# Binding an MPN domain with a nanobody

A site built from β-strands and helices poses two chemical problems at once. Exposed backbone groups need hydrogen-bond partners when water is displaced, and nonpolar side chains need a complementary surface to lie against. The target here, an MPN domain-containing protein from Bacteroidota, presented such a site to a nanobody (VHH).

The target sequence, possibly a single domain of the protein: MVSRGGLTATLVDVRMILKKALELSATGMIISHNHPSGKLQPSSGDKQVTKKIKEAAKVMDIMVLDHIIIAGTSYFSFADEGLM

The starting nanobody: DVQLVESGGGLVQPGGSLRLSCAASGFTINDYDMGWFRQAPGKEREFIGAINPGVDFTYYAVSEKGRFTISRDNSKNTLYLQMNSLRPEDTAVYYCAAADGGIVLLLSPGYFEYWGQGTLVTVSS

Predicted starting complex, target first:
């Protein structure tokens, strides 16, 4: 499990995500996180983190296939909306 | 105790269809990343696809080309894999797997914590 270590409730630690992917020899990943507010629209921070993870993973030949935001039983897909 | 039990495998002709089931006990499948893998003789376990916890977002390996569909029935705590247009190269042992949901789903067998025993699918040419 990748957890929040010393970050705000909405921040994703890129280093921890990539560390796990390398340990498991993963060639691809899907990122997901909850919006406790119930809002599906990605924040500017969500967009920047997605870009940062995608760029870092690409250097390591790891593909970020999608980033999904979950609010209750609904989701927003970056790939479906052309934001990847 | 956590257990995953696959069923529904068997012999099918090319072009046919088969639905696999994975009955889970000891945990609620809606709380986990649930996935399907397969392993052909002499090959490594291959990711087929998965469904996210709590929502009906599914994703698939590109190689399956839209022939396979993953679904779950939370009232039966059961995961399904619908396989259509089967080919001889789909012959493999099919495994159901679960991972405690987190921020990232990694497309690697090592990401998944719980595994079923597998069910054999044979597609005769």
């Amino acid at each position: 499990m990748v957890s929040r270590g010393g970050l705000t409730a909405t921040l994703v630690d890129v280093r921890m995500i990539l560390k796990k992917a390398l340990e498991l020899s993963a060639t691809g990943m899907i990122i997901s996180h909850n919006h406790p507010s119930g809002k599906l629209q990605p924040s500017s921070g969500d967009k920047q983190v997605t870009k940062k993870i995608k760029e870092a993973a690409k250097v390591m030949d790891i593909m970020v296939l999608d980033h999904i935001i979950i609010a209750g039983t609904s989701y927003f897909s970056f790939a479906d909306e052309g934001l990847m | 105790d956590v257990q995953l039990v696959e069923s529904g495998g068997g012999l099918v002709q090319p072009g046919g269809s088969l639905r696999l089931s994975c009955a889970a006990s000891g945990f609620t499948i809606n709380d986990y990343d649930m996935g399907w893998f397969r392993q052909a003789p002499g090959k490594e376990r291959e990711f087929i696809g998965a469904i996210n916890p709590g929502v009906d977002f599914t994703y698939y390996a590109v190689s399956e080309k839209g022939r396979f569909t993953i679904s779950r029935d939370n009232s039966k705590n059961t995961l399904y894999l619908q396989m259509n247009s089967l080919r001889p190269e789909d012959t493999a042992v099919y495994y159901c797997a679960a991972a405690d949901g987190g921020i990232v789903l990694l497309l690697s067998p090592g990401y998944f914590e719980y595994w079923g025993q597998g069910t054999l699918v044979t597609v005769s040419s």

All structures and outcomes below were computed predictions, with nothing measured in a laboratory. Residues were numbered sequentially along each chain, without an antibody numbering scheme. Each trial mutated the nanobody and was compared with the baseline, the best design up to that point.

## CDR2 beside the target's Ile70 and Tyr75

Introduced into the starting binder in trial 1, valine 55 to leucine was a setback for predicted binding. Valine, in the CDR2 loop, had rested against the target's Ile70, Thr73 and Tyr75. The leucine variant could not be placed reliably on the target, so crowding by the longer side chain remained only a plausible explanation.

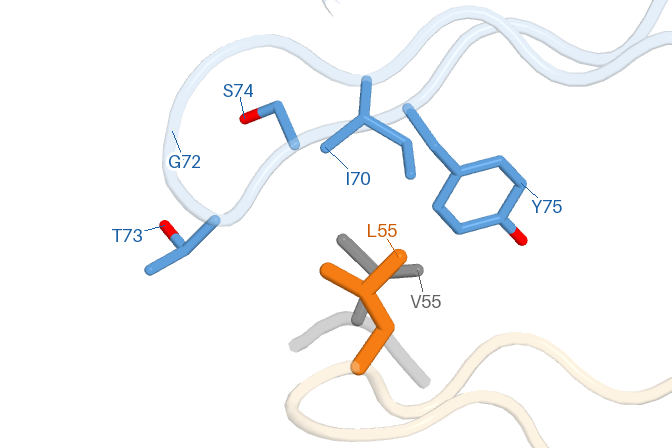
Valine 55 to leucine near the target's Ile70, Thr73 and Tyr75, with the old side chain gray, the new one orange and target residues blue. Throughout, dashed lines are the polar contacts of just the one model drawn; only those that persist from model to model count as bonds in the text.

## CDR3 along the target's strand

Where serine 108 to proline was made, in trial 2, predicted affinity slipped. Serine had hydrogen-bonded to the backbone of the target's Leu24 and touched its Ala26. Proline has neither a hydroxyl nor a backbone NH to donate, which may have mattered, although the variant gave no dependable complex to inspect.

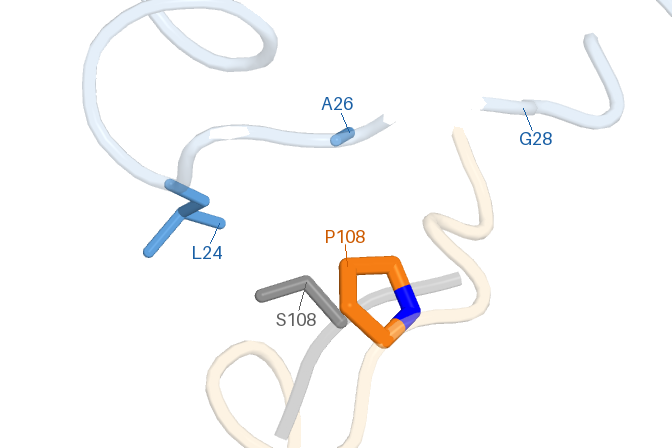
Serine 108 to proline, with the target's Leu24, Ala26 and Gly28.

Following valine 104 to leucine in trial 3, the target was expected to be bound less well than by the baseline. Valine had lain against the target's Ile17, on a helix, and Met29, on a strand. The variant's placement was uncertain, but the extra carbon may have exceeded the room available.

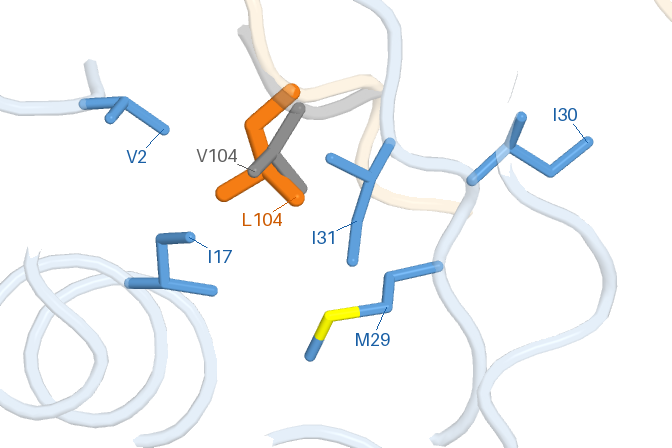
Valine 104 to leucine near the target's Ile17, Met29 and Ile31.

After valine 104 to isoleucine in trial 4, computed binding was reduced, again without a trustworthy structure. Isoleucine shares valine's branching at the β-carbon, so that feature alone was insufficient. Together with leucine, it suggested a size limit beside the target's Ile17 and Met29.

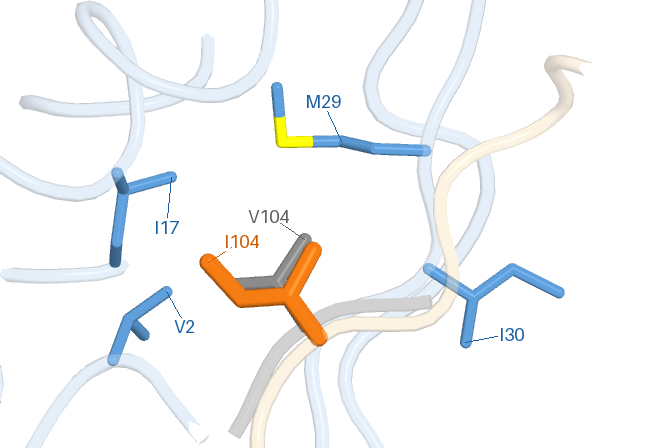
Valine 104 to isoleucine near the target's Ile17, Met29 and Ile30.

The predicted outcome of leucine 107 to isoleucine, in trial 5, was a far more stable complex. Leucine had touched the target's Gly28 and paired with it backbone to backbone. Isoleucine kept these contacts, extended the backbone pairing to the target's Thr27 and reached its Leu65, while the binder's Ile103 lost contact with target Val2. β-branched residues favor extended backbones, so isoleucine probably helped CDR3 lie as a strand alongside the target's own. This variant became the baseline.

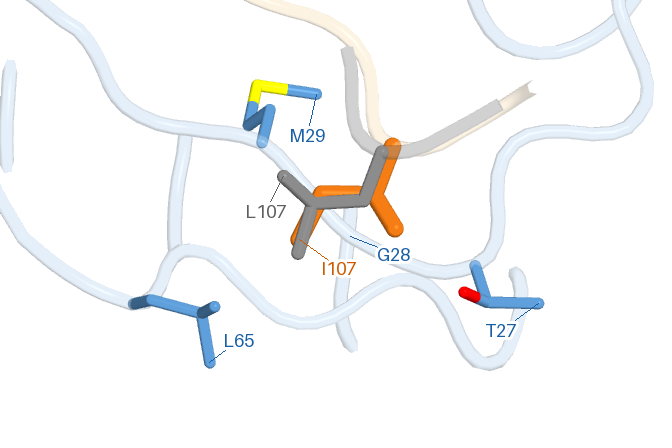
Leucine 107 to isoleucine, with the target's Thr27, Gly28 and Leu65.

## Both loops around the target's sheet

According to the prediction in trial 6, the variant combining phenylalanine 57 to histidine with isoleucine 103 to asparagine bound better than the baseline. In CDR2, histidine retained contact with the target's Ile68 and Tyr75 but gave up Asp66. In CDR3, asparagine traded the target's Ile17 for Leu7, kept the backbone pairing with its Ser32 and added a hydrogen bond to that same backbone. The binder's Tyr59 also gained contact with target Asp66 and Ile68, and its Leu105 with target Ile30. Both mutations were carried forward, and neither could be credited alone.

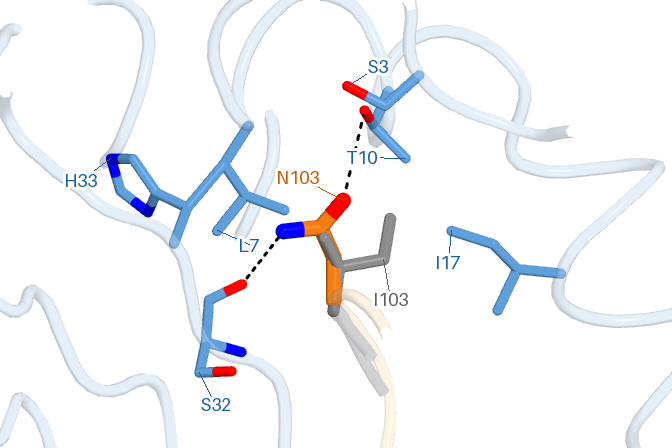
Isoleucine 103 to asparagine near the target's Leu7, Ile17 and Ser32.

Introduced in trial 7, asparagine 52 to phenylalanine was neutral for predicted binding. Asparagine, in CDR2, had only grazed the target's Ile30, Ser32 and Ile68, whereas the ring settled against them. The binder's Tyr59 gained a hydrogen bond to target Asp66, but its Asn103 lost the added bond to target Ser32. Gains and losses may have cancelled, and the baseline stood.

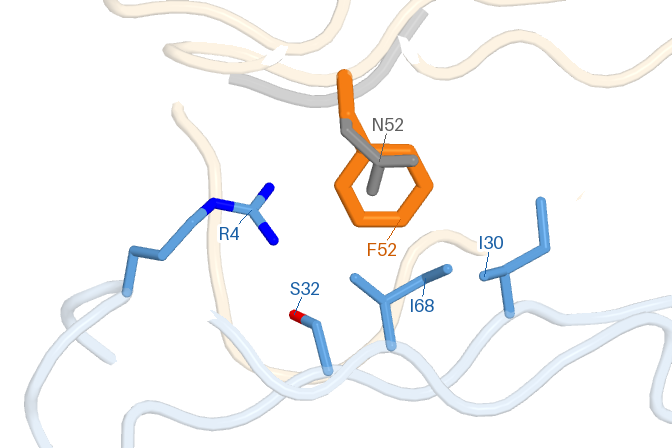
Asparagine 52 to phenylalanine, with the target's Ile30, Ser32 and Ile68.

Where valine 104 to phenylalanine and isoleucine 107 to leucine were made together, in trial 8, modelled affinity fell sharply. Phenylalanine kept the target's Ile17 but exchanged its Met29 for Ile31 and Ile53, and the binder's Leu106 now also touched target Ile17. Leucine at 107 still reached the target's Leu65 but lost the backbone bond to Thr27. Reversing the mutation of trial 5 could have explained much of the fall, leaving phenylalanine's share unknown.

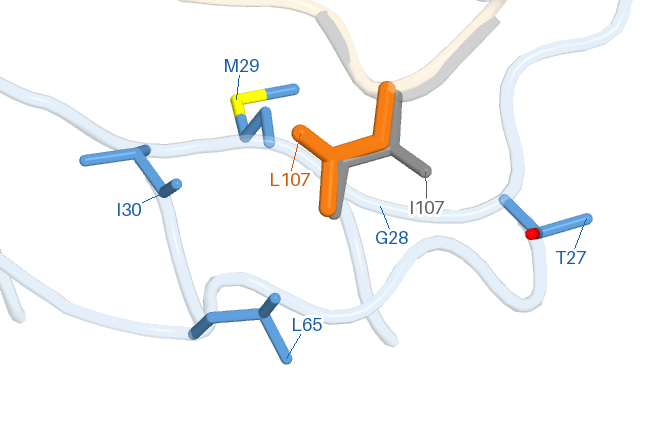
Isoleucine 107 to leucine beside the target's Thr27, Gly28 and Leu65.

Following histidine 57 to tyrosine in trial 9, the target was expected to be bound about as well as by the baseline. Tyrosine stayed against the target's Ile68 and Tyr75, and it both touched and hydrogen-bonded to Asp66. Perhaps offsetting this, the binder's Tyr59 lost contact with target Asp66 and Ile68, and its Leu105 with target Ile30. Histidine was retained.

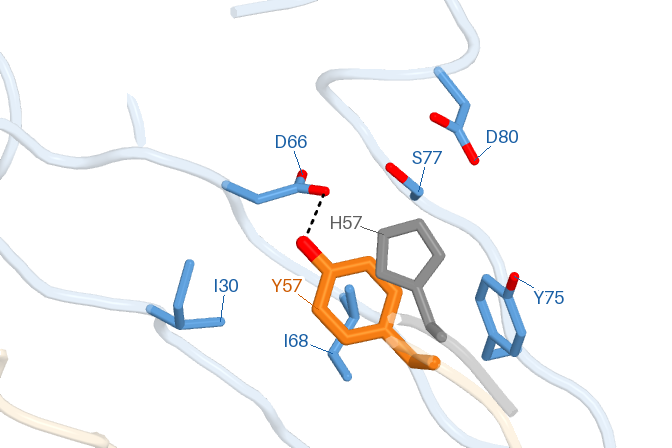
Histidine 57 to tyrosine near the target's Asp66, Ile68 and Tyr75.

After leucine 105 to tyrosine in trial 10, computed binding was greatly reduced. Both residues paired with the backbone of the target's Ile30 and lay against it, so the local contacts did not explain the drop. Elsewhere, the binder's Tyr59 left target Asp66 and Ile68, which binder His57 and Asn52 respectively picked up, and Asn103 lost its added bond to target Ser32. The bulky ring may have disturbed how the loops fitted together.

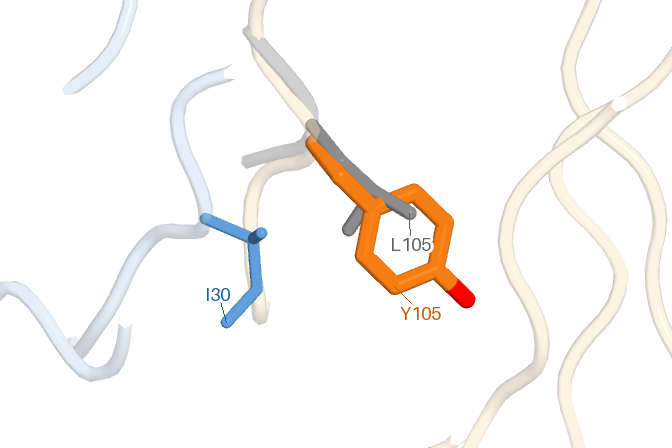
Leucine 105 to tyrosine beside the target's Ile30.

In trial 11, the predicted outcome of leucine 105 to phenylalanine with tyrosine 111 to tryptophan was a less stable complex. Position 105 kept its backbone bond and packing with the target's Ile30, and position 111, also in CDR3, still touched the target's Leu24. The contacts offered no explanation, and the two mutations' effects could not be separated.

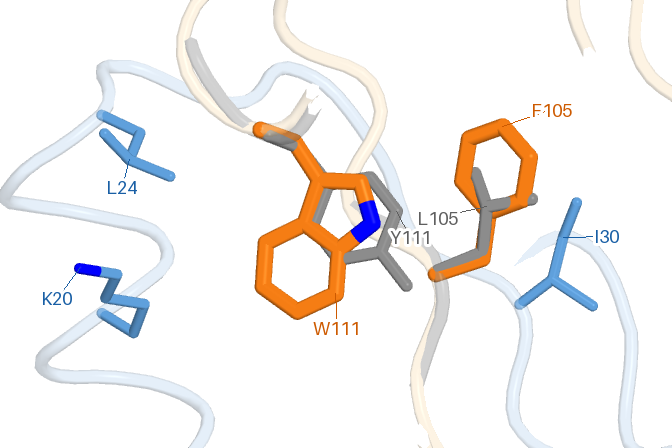
Leucine 105 to phenylalanine and tyrosine 111 to tryptophan, with the target's Lys20, Leu24 and Ile30.

According to the prediction in trial 12, the isoleucine 107 to tyrosine variant bound far worse than the baseline. Tyrosine touched the target's Ile30 as well as Gly28 and Leu65, but the backbone bond to target Thr27 disappeared, as did the added bond from binder Asn103 to target Ser32. As with leucine, a residue without β-branching missed Thr27, suggesting that strand pairing mattered more here than extra side-chain contact.

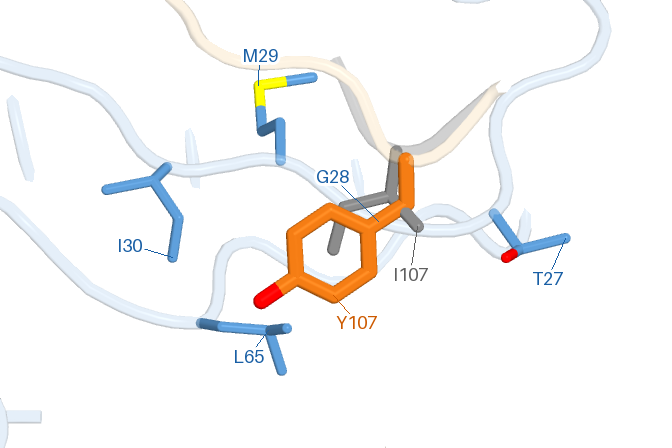
Isoleucine 107 to tyrosine near the target's Thr27, Gly28, Ile30 and Leu65.

## The margins of the strand pairing and the sheet

Introduced together in trial 13, histidine 57 to valine and serine 108 to leucine were a major setback for predicted binding. Histidine had lain against the target's Ile68 and Tyr75, while serine had touched its Leu24 and Ala26 and bonded to the Leu24 backbone. No reliable arrangement of the complex emerged, so the loss could not be traced to either mutation.

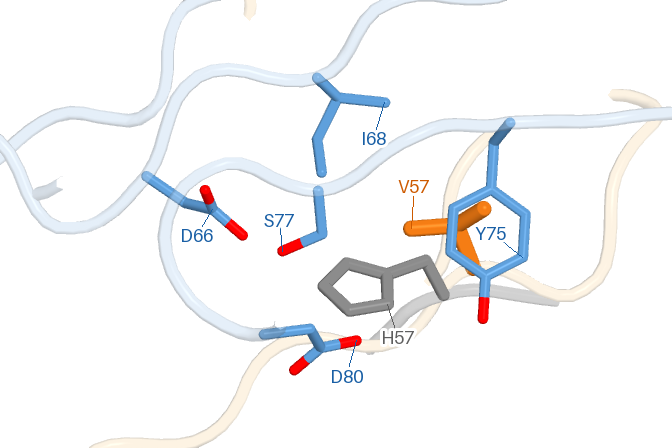
Histidine 57 to valine, with the target's Ile68, Tyr75 and Asp80.

Where asparagine 103 to histidine was made, in trial 14, modelled affinity was preserved. Histidine maintained the hydrogen bonding to the backbone of the target's Ser32 but no longer touched its Leu7, which suggested that the latter contact contributed little. Asparagine stayed in the baseline.

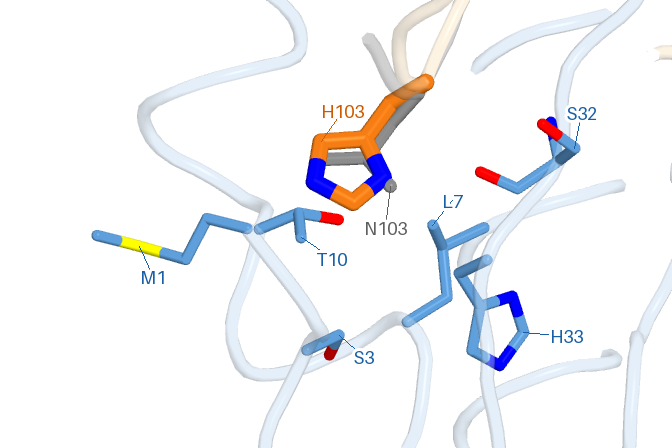
Asparagine 103 to histidine near the target's Leu7, Ser32 and His33.

Following serine 108 to isoleucine in trial 15, the target was expected to be bound far less well than by the baseline. The variant had no well-defined position on the target. Like proline and leucine before it, isoleucine removed the hydroxyl and added nonpolar bulk, so a small hydrogen-bond donor seemed to suit the space beside the target's Leu24 backbone.

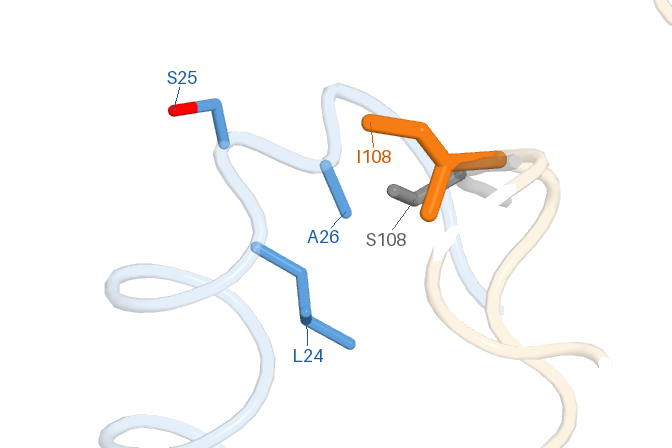
Serine 108 to isoleucine beside the target's Leu24, Ser25 and Ala26.

## CDR2 near the target's Ile30 and Ile68

After asparagine 52 to leucine in trial 16, computed binding was enhanced. Leucine turned glancing contacts with the target's Ile30 and Ile68 into nonpolar packing. The binder's Tyr59 gained a hydrogen bond to target Asp66, although its Val55 lost contact with target Thr73. Because phenylalanine had been neutral here, hydrophobicity alone was an incomplete explanation. The smaller leucine probably covered the patch without disturbing the bonding of binder Asn103. This variant became the baseline.

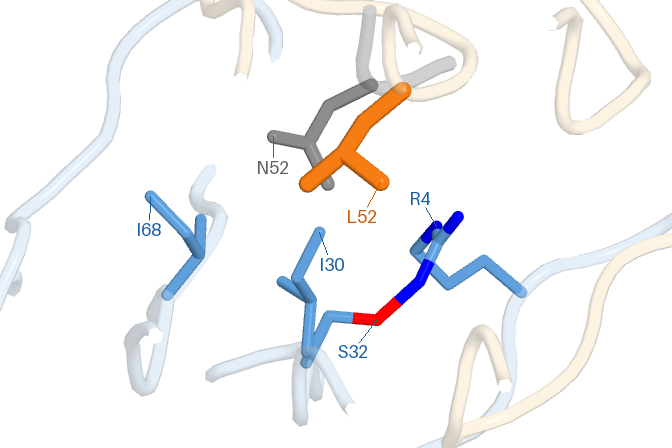
Asparagine 52 to leucine, with the target's Ile30, Ser32 and Ile68.

The predicted outcome of proline 53 to leucine, in trial 17, was a complex of about the same stability. Proline had only brushed the target's Ile70, and leucine found no lasting partner, consistent with a peripheral position. The binder's His57 gained packing against target Asp80 while its Tyr59 lost target Ile68. Proline was retained.

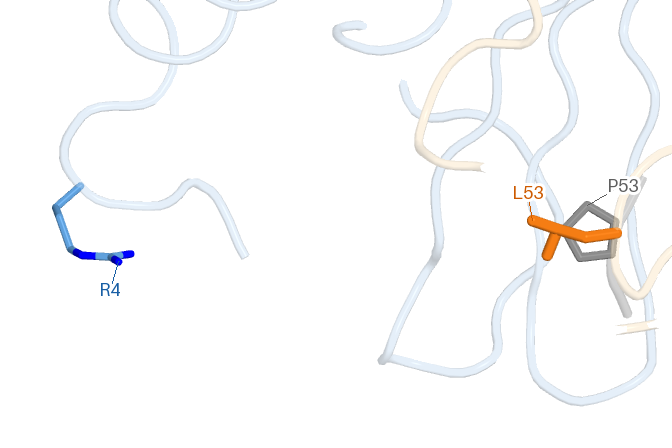
Proline 53 to leucine, with the target's Arg4.

According to the prediction in trial 18, the leucine 105 to isoleucine variant bound worse than the baseline. The backbone bond to the target's Ile30 survived, but both position 105 and the binder's Leu52 stopped packing against that residue. The binder's His57 also switched its hydrogen bond from target Asp80 to Tyr75. The substitution favored at 107 thus did not transfer to 105, where leucine's more distant branch point may have supplied the necessary reach.

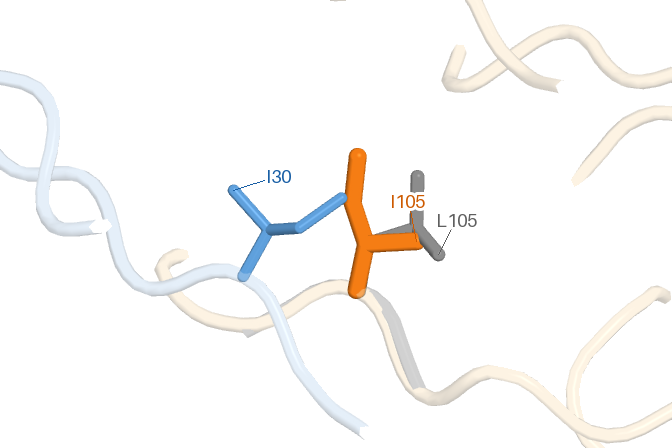
Leucine 105 to isoleucine beside the target's Ile30.

Introduced in trial 19, glycine 54 to leucine was neutral for predicted binding. Glycine had scarcely met the target's Thr73, and leucine made no consistent contact, presumably remaining exposed to solvent. The mutation was not carried forward.

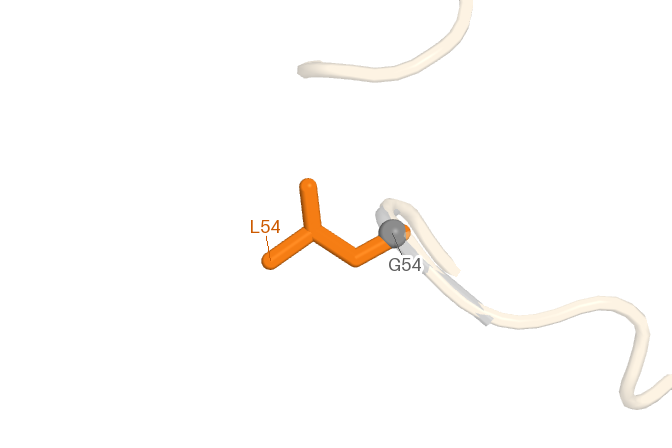
Glycine 54 to leucine, with no target residue near enough to be drawn.

## The whole interface

The best design was that of trial 16, which combined asparagine 52 to leucine, phenylalanine 57 to histidine, isoleucine 103 to asparagine and leucine 107 to isoleucine. It was predicted to bind far better than the start, and its interface was modelled with confidence.

Its sequence: DVQLVESGGGLVQPGGSLRLSCAASGFTINDYDMGWFRQAPGKEREFIGAILPGVDHTYYAVSEKGRFTISRDNSKNTLYLQMNSLRPEDTAVYYCAAADGGNVLLISPGYFEYWGQGTLVTVSS

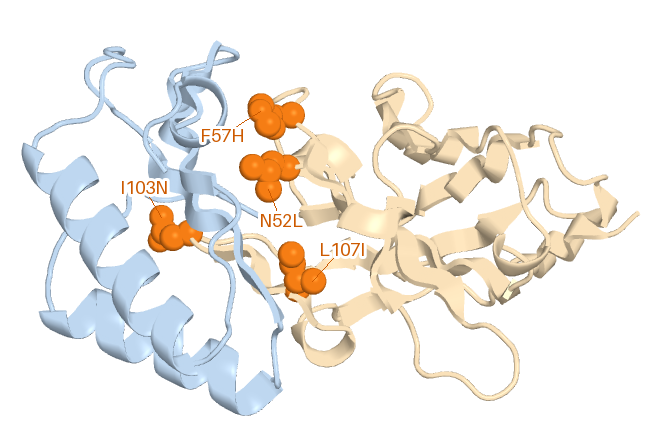
The whole final complex, with the target pale blue, the binder pale orange and the side chains that differ from the start as orange spheres.

The predictions favored a binder whose CDR3 ran as a strand beside the target's, with the backbones of positions 103, 105 and 107 bonding to target Ser32, Ile30, Gly28 and Thr27. Along that strand they favored compact valine at 104, leucine at 105, β-branched isoleucine at 107 and small, polar serine at 108, while 103 accepted asparagine or histidine. The binder's Leu106, never varied, lay against target Lys20, Ala21, Ala26 and Met29.

In CDR2 they favored leucine at 52 over target Ile30 and Ile68, valine at 55 against target Ile70 and Tyr75, and a polar ring, histidine or tyrosine, at 57. The binder's Tyr59 contributed packing and a hydrogen bond to target Asp66, whereas leucine at 53 or 54 added nothing. The changes to avoid, on these predictions, were extra bulk at 55 or 104, tyrosine or isoleucine at 105, leucine or tyrosine at 107, and nonpolar replacements at 108.